# Substitutions in a minibinder against m7GpppX diphosphatase

The target was m7GpppX diphosphatase from Tulasnellaceae.

Target sequence: MAWSFSPSAEHDPDIKVSIIANATPLHIAKKTRQKQFLIRETPKIYRTIVLPYITAIPPERTQWVLNILSHKTEVEKIIFEDPSPADGFIVLPDFKWDCTTISQLYLVALVHASDIKSLRDLRKCHISLLKSIRREVARVSMEKWGVGQDSLRLFIHYQPSYYHLHVHAITLEMEGWKGMSVAHAHLLDDVISLLETESEGVFERMTLTYVITELHPLWDALRRAQNTL

Starting binder sequence: LRIVLRIDPDGEIPDDPADEHSPNYTLFMVRGVNDRVRALRAATGLSFDDALIAVIREVVAEILAENPEVIEGADLVLVYVRVLNRN

Predicted starting complex, target first:
């Protein structure tokens, strides 16, 4: 019998095994299926609930980003850098990617500026930064792995898992990952288009709609705010 | 030493990048699990789900035996297994 298999599927990893030594109860709880709710975050909810939360996050939660940006860690993985403190960024493979399975290609662009924490902070002055990210990610992906701009999905999460602006780039061959779904991912091209076409501060004025899970620290506060609508 | 195993067959549990970049985190990408599951099912008649769990337990045991330094000195270890959604 002649079988039509993708050769890359036969050679691809079929499980990922993550091991945390000296795990905490929170590590374990985070790996259990959780209830989810759809949150409609108005600008008022952002300013009164989400922004104070961001401000209170311990700096250690993003130290790993700063270590990469300062070349303390993962220097060998950096595939592009514009070192400008205001308009620069680093591109590297995402930690979850083995860097060899092309059908699972996953890059991240980390901006140097630490005052751009999320989509909410993007302004018209950032359009050139975002366009540079789009261009350089596509260029290095083609040069190193043969995956061009038309085969990459570039997006920004809202809500992000960490509040330091970053752009995800994942091959179109990767399917089914929840972080690419509606209510999580915002296509970079659409972000750029909104900044270009709308008046200043579009993402400051938008209601942003997303899914949170029951272990999210804002679960109770956002749910209560939803109920008063 | 206690080892907690969590299996995410649908790949629906989100990652936490802070945990993934910590010094006590180790990642293994494993191949050939589907072939082992098929072989086990042929030999035993187990359901796909039961065979998958059994093979995953074997793979985890092999990894820990081959890499004892990963958990050296730990009191509690979380092993999280994501089945990759490439159909």
């Amino acid at each position: 019998m002649a079988w039509s298999f993708s050769p890359s599927a036969e050679h691809d990893p079929d499980i990922k095994v993550s091991i945390i030594a000296n795990a905490t109860p929170l590590h374990i709880a985070k790996k259990t299926r959780q209830k989810q709710f759809l949150i409609r975050e108005t600008p008022k909810i952002y300013r009164t609930i989400v922004l104070p939360y961001i401000t209170a996050i311990p700096p250690e939660r993003t130290q790993w980003v700063l270590n990469i940006l300062s070349h303390k860690t993962e220097v060998e993985k950096i595939i592009f850098e514009d070192p400008s403190p205001a308009d620069g960024f680093i591109v590297l493979p995402d930690f979850k990617w083995d860097c060899t399975t092309i059908s699972q290609l996953y890059l991240v662009a980390l901006v140097h500026a630490s005052d751009i924490k999320s989509l909410r902070d993007l302004r018209k002055c950032h359009i050139s930064l975002l366009k540079s990210i789009r261009r350089e990610v596509a260029r290095v992906s083609m040069e190193k792995w043969g995956v061009g701009q038309d085969s990459l999905r570039l997006f920004i999460h809202y809500q992000p898992s960490y509040y330091h602006l970053h752009v995800h780039a994942i091959t179109l061959e990767m399917e089914g990952w929840k972080g690419m779904s509606v209510a999580h991912a915002h296509l970079l091209d659409d972000v750029i288009s909104l900044l270009e076409t709308e008046s200043e501060g579009v993402f400051e004025r938008m209601t942003l709609t997303y899914v949170i899970t029951e272990l999210h620290p804002l679960w109770d506060a956002l749910r209560r705010a939803q109920n008063t609508l | 030493l206690r080892i907690v195993l969590r299996i995410d067959p649908d790949g629906e549990i989100p990652d936490d990048p802070a945990d993934e970049h910590s010094p006590n985190y180790t990642l293994f990408m494993v191949r050939g699990v589907n072939d082992r599951v098929r072989a086990l099912r042929a030999a035993t008649g187990l359901s796909f789900d039961d065979a998958l769990i059994a093979v995953i337990r074997e793979v985890v045991a092999e990894i820990l035996a081959e890499n004892p330094e990963v958990i050296e000195g730990a009191d509690l270890v979380l092993v999280y297994v994501r089945v990759l959604n490439r159909n």

All structures and binding effects were computed rather than measured.

## 1. L to N at position 76

The variant with L to N at position 76, in binder strand 3, was predicted to preserve affinity. N76 kept the backbone hydrogen bonds to target N22 and A23 but lost the leucine's packing against A23 and I28, suggesting that this packing was dispensable. The parent sequence was retained.

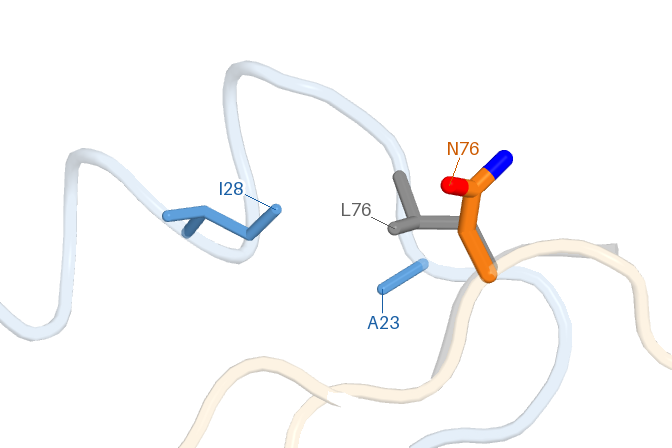
L to N at binder position 76 is shown with target A23 and I28, with the old side chain gray, the new one orange and target residues blue. Only one of the repeated predictions is pictured each time, with dashes for its possible hydrogen bonds; the text follows the consensus of the predictions, so the two can differ.

## 2. R to Q at position 82

With R to Q at position 82, the target was predicted to be engaged about as well as by the parent sequence. In strand 3, R82 had placed a positive charge near target K16. Q82 kept the backbone pairing with that lysine and added a hydrogen bond and packing. This apparently better match brought no clear gain and was not adopted.

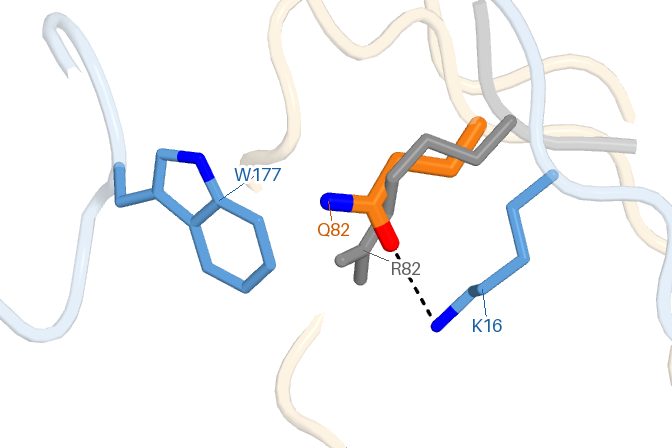
R to Q at binder position 82 is shown with target K16 and W177.

## 3. F to H at position 28

For predicted binding, F to H at position 28 was neutral. This strand 2 residue still paired with the backbone of target V17, although the smaller, more polar ring no longer rested against target I19. The main chain seemed to matter more here, and F28 stayed.

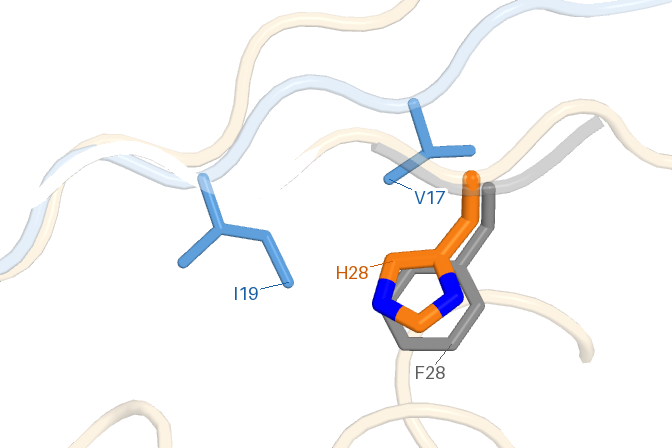
F to H at binder position 28 is shown with target V17 and I19.

## 4. D to E at position 19

Changing D to E at position 19, in helix 1, left computed affinity about the same. D19 had formed a hydrogen bond to target H27 and a salt bridge to K30. The longer glutamate bridged to target K31 instead and lay against I20 and H27, while binder D16 lost its salt bridge to target R61. These changes may have offset one another, and D19 was kept.

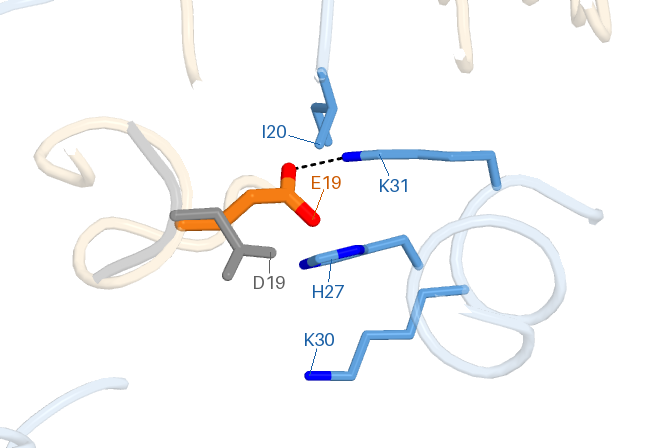
D to E at binder position 19 is shown with target I20, H27, K30 and K31.

## 5. D to E at position 10

With D to E at position 10, modelled binding roughly matched that of the parent sequence. The loop aspartate had only grazed target R33, and the glutamate made no stable contact. Binder E12 also lost its salt bridge to R33 without evident cost. The substitution was not carried forward.

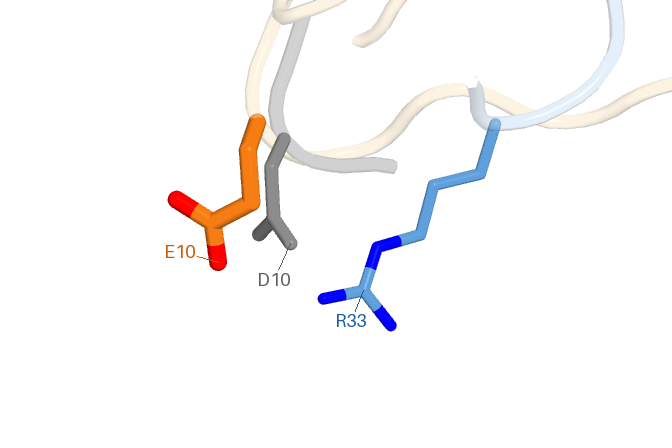
D to E at binder position 10 is shown with target R33.

## 6. P to D at position 14

For predicted binding, P to D at position 14 was beneficial. The loop kept its backbone hydrogen bond to target K31, and the new carboxylate formed a salt bridge with target K178. Neighboring binder D15 gained a salt bridge to K31. An added negative charge plausibly suited these lysines, and the variant became the parent sequence.

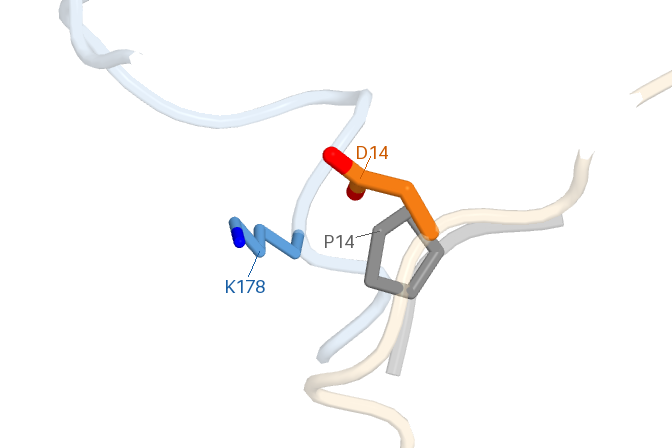
P to D at binder position 14 is shown with target K178.

## 7. L to H at position 78

The variant with L to H at position 78 was predicted to lower affinity. From strand 3, the leucine had nestled among target I20, H27, I28 and K31. Histidine preserved the backbone pairing but lost side-chain contact with I20 and H27, and binder V4 and R6 lost their packing against the target. A polar ring probably fitted this largely nonpolar patch poorly, so L78 remained.

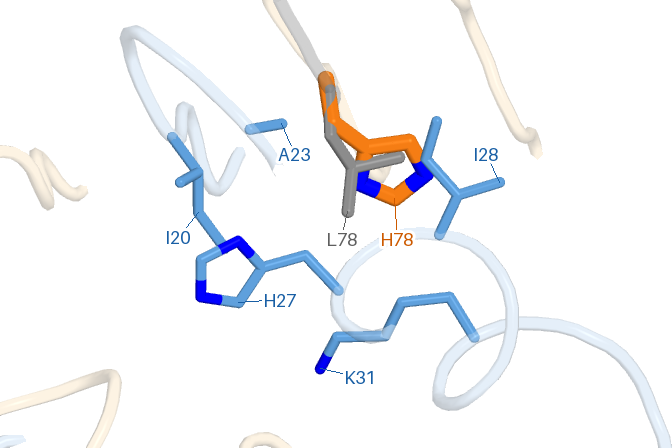
L to H at binder position 78 is shown with target I20, A23, H27, I28 and K31.

## 8. M to S at position 29

With M to S at position 29, the target was predicted to be engaged better than by the parent sequence. The strand 2 methionine had lain against target P13 and K16. Serine still touched P13 and accepted a hydrogen bond from K16. Nearby, binder L27 gained packing with target S18, R31 gained a hydrogen bond to target T101, and R82 no longer crowded the charge of K16. A small polar residue may have let the neighbors settle more favorably, despite some hydrogen bonds lost elsewhere. S29 joined the parent sequence.

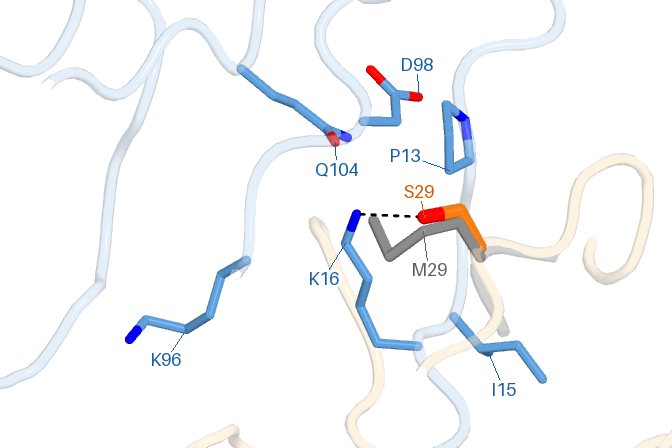
M to S at binder position 29 is shown with target P13, I15, K16, K96, D98 and Q104.

## 9. L to I at position 84

For computed binding, L to I at position 84 was neutral. In the loop after strand 3, isoleucine reproduced the leucine's packing along target P13 to K16 and its backbone bond to target D14, and also reached target Q104. Either aliphatic shape appeared adequate, and L84 stayed.

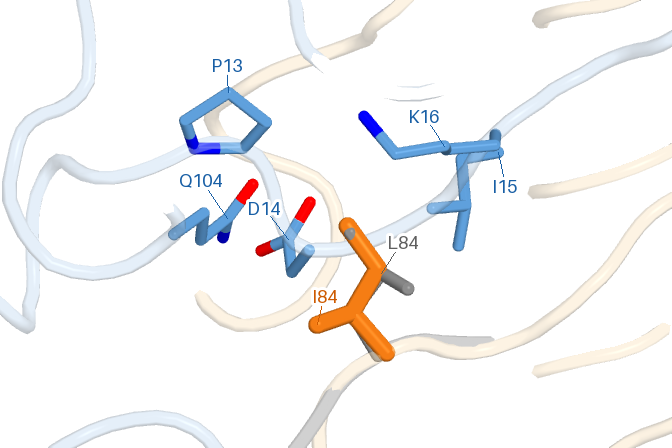
L to I at binder position 84 is shown with target P13, D14, I15, K16 and Q104.

## 10. D to S at position 75

Replacing D with S at position 75 was predicted to preserve affinity. Both residues in this loop bonded to target N22 through the binder backbone, which probably explained why the charge was dispensable. The parent sequence was unchanged.

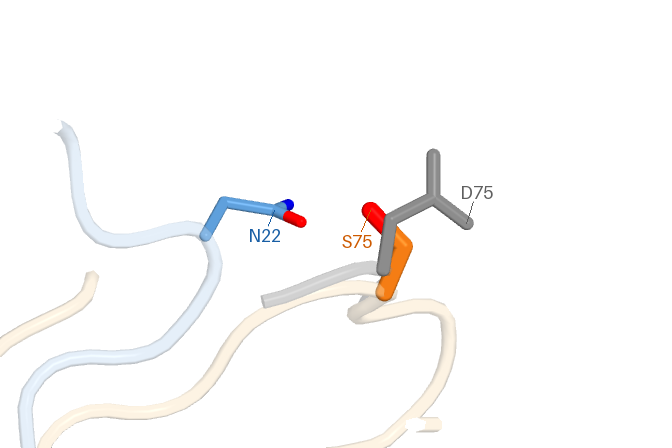
D to S at binder position 75 is shown with target N22.

## 11. D to P at position 14

With D to P at position 14, a reversal of step 6, predicted binding was about equal to that of the parent sequence. In this background, which included S29, binder D14 only brushed target K31 and K178, and proline was similarly marginal near K31, Q34 and T213. The earlier salt bridge to K178 was thus not a lasting feature, and the aspartate's advantage may have depended on context. Binder D14 was retained.

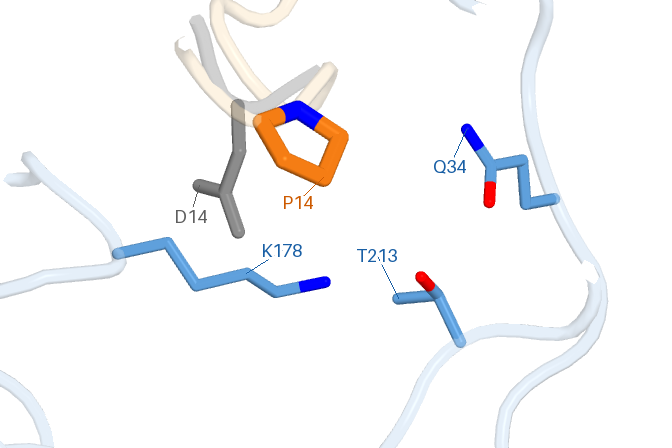
D to P at binder position 14 is shown with target Q34, K178 and T213.

## 12. E to P at position 20

For predicted binding, E to P at position 20 was strongly detrimental. Although close to the like charge of target D94, the glutamate had formed a salt bridge with K96 and leaned on F95. Proline touched target W64 and F95 but could not pair with the lysine. Binder D19 also lost its salt bridge to target K30, and L27 its contact with F95. The lost charge, a distortion of helix 1 by proline, or both could have been responsible. E20 was kept.

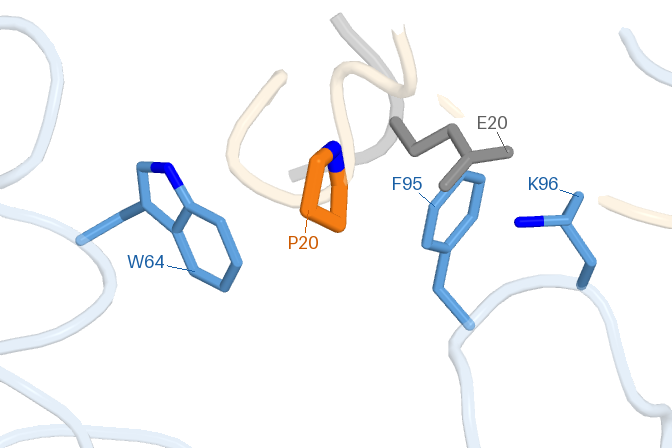
E to P at binder position 20 is shown with target W64, F95 and K96.

## 13. T to L at position 26

The variant with T to L at position 26 was computed to lower affinity. Both residues made only backbone hydrogen bonds with target I19, so local contacts did not explain the result. Other contacts shifted, including loss of the bond from binder S29 to target K16. The β-branched threonine may have supported strand 2 better, and it was retained.

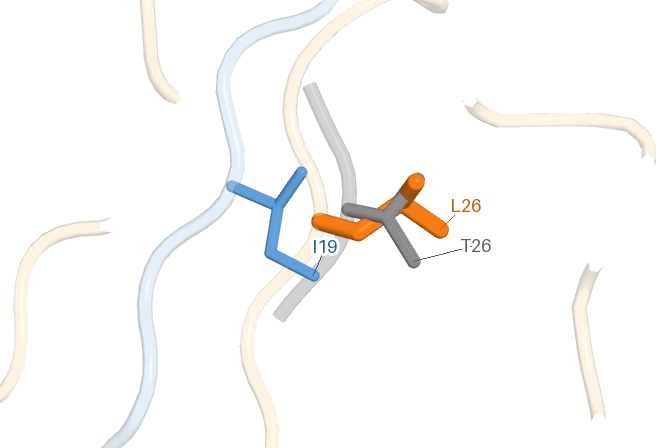
T to L at binder position 26 is shown with target I19.

## 14. V to Y at position 70

With V to Y at position 70, the target was predicted to be engaged about as well as before. The loop valine had contacted target I19, whereas the bulkier tyrosine only skimmed target A21, and binder V79 also lost contact with I19. As in step 3, reduced packing around I19 appeared tolerable. V70 stayed.

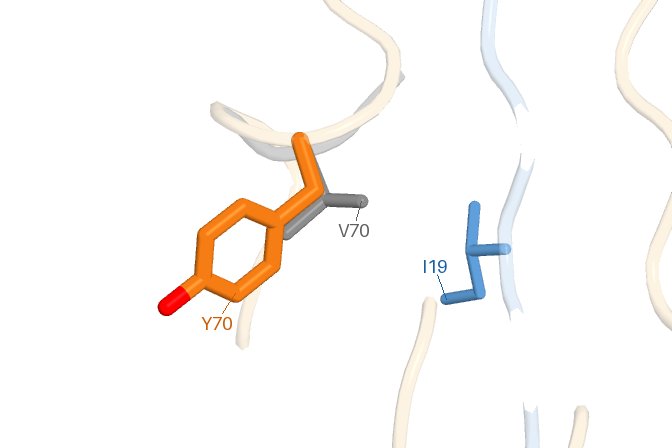
V to Y at binder position 70 is shown with target I19.

## 15. Y to H at position 80

For modelled binding, Y to H at position 80 was beneficial. In strand 3, histidine kept the backbone pairing with target S18 and the packing against K31, and replaced the tyrosine's packing on S18 with a further hydrogen bond involving the backbone. Binder D15 gained a hydrogen bond to S18 as Y25 lost one, and binder D14 gained packing and a hydrogen bond with target W177. The smaller ring may have made room for the acidic loop. This variant became the parent sequence.

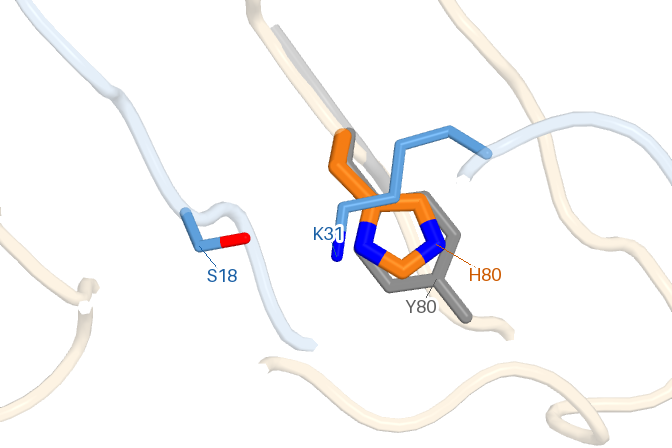
Y to H at binder position 80 is shown with target S18 and K31.

## 16. H to R at position 21

Substituting H with R at position 21, in helix 1, was predicted to lower affinity. Arginine still contacted target W64 and F95 and turned the hydrogen bond to E74 into a salt bridge. However, binder D15 lost its bond to target S18, and D19 and E20 lost packing against target I20 and K96, respectively. The long side chain may have unsettled the helix and preceding loop, and H21 was kept.

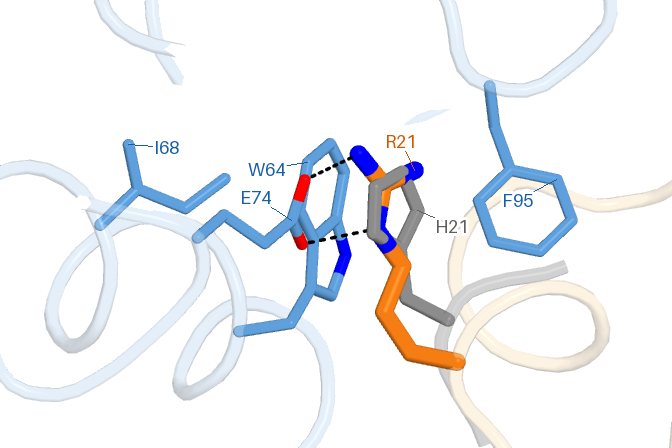
H to R at binder position 21 is shown with target W64, I68, E74 and F95.

## Resulting design

The best design combined P to D at position 14, M to S at position 29 and Y to H at position 80. It was predicted to bind far better than the starting design, with a confidently modelled interface.

Final binder sequence: LRIVLRIDPDGEIDDDPADEHSPNYTLFSVRGVNDRVRALRAATGLSFDDALIAVIREVVAEILAENPEVIEGADLVLVHVRVLNRN

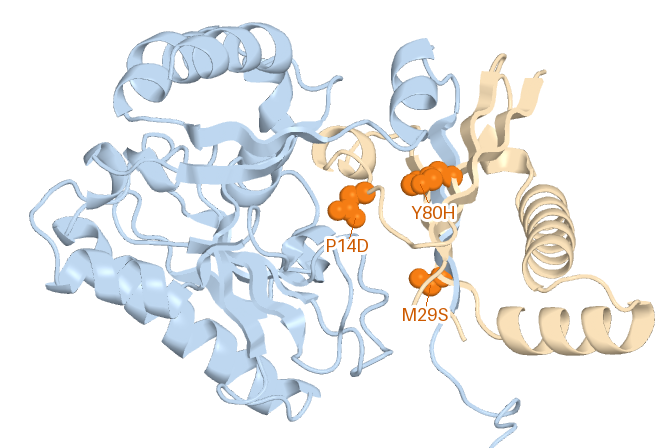
The final complex is shown with the target pale blue, the binder pale orange and side chains that differ from the start as orange spheres.

## What the predictions favored

The modelled interface rested on binder strands 2 and 3 pairing along target D14 to A23, with helix 1 against target W64, F95 and K96. In the strands, the predictions favored a small polar residue at binder position 29 beside target K16, histidine at 80 near S18 and K31, leucine at 78 against I20 and H27, and threonine at 26. In helix 1, they favored glutamate at 20 for target K96 and histidine at 21 for W64, F95 and E74. Aspartate at binder position 14 helped initially but was later interchangeable with proline.

Binder positions 10, 19, 28, 70, 75, 76, 82 and 84 tolerated the substitutions tried. The predictions argued most strongly against proline at 20, and also against histidine at 78, leucine at 26 and arginine at 21, even though that arginine added a salt bridge.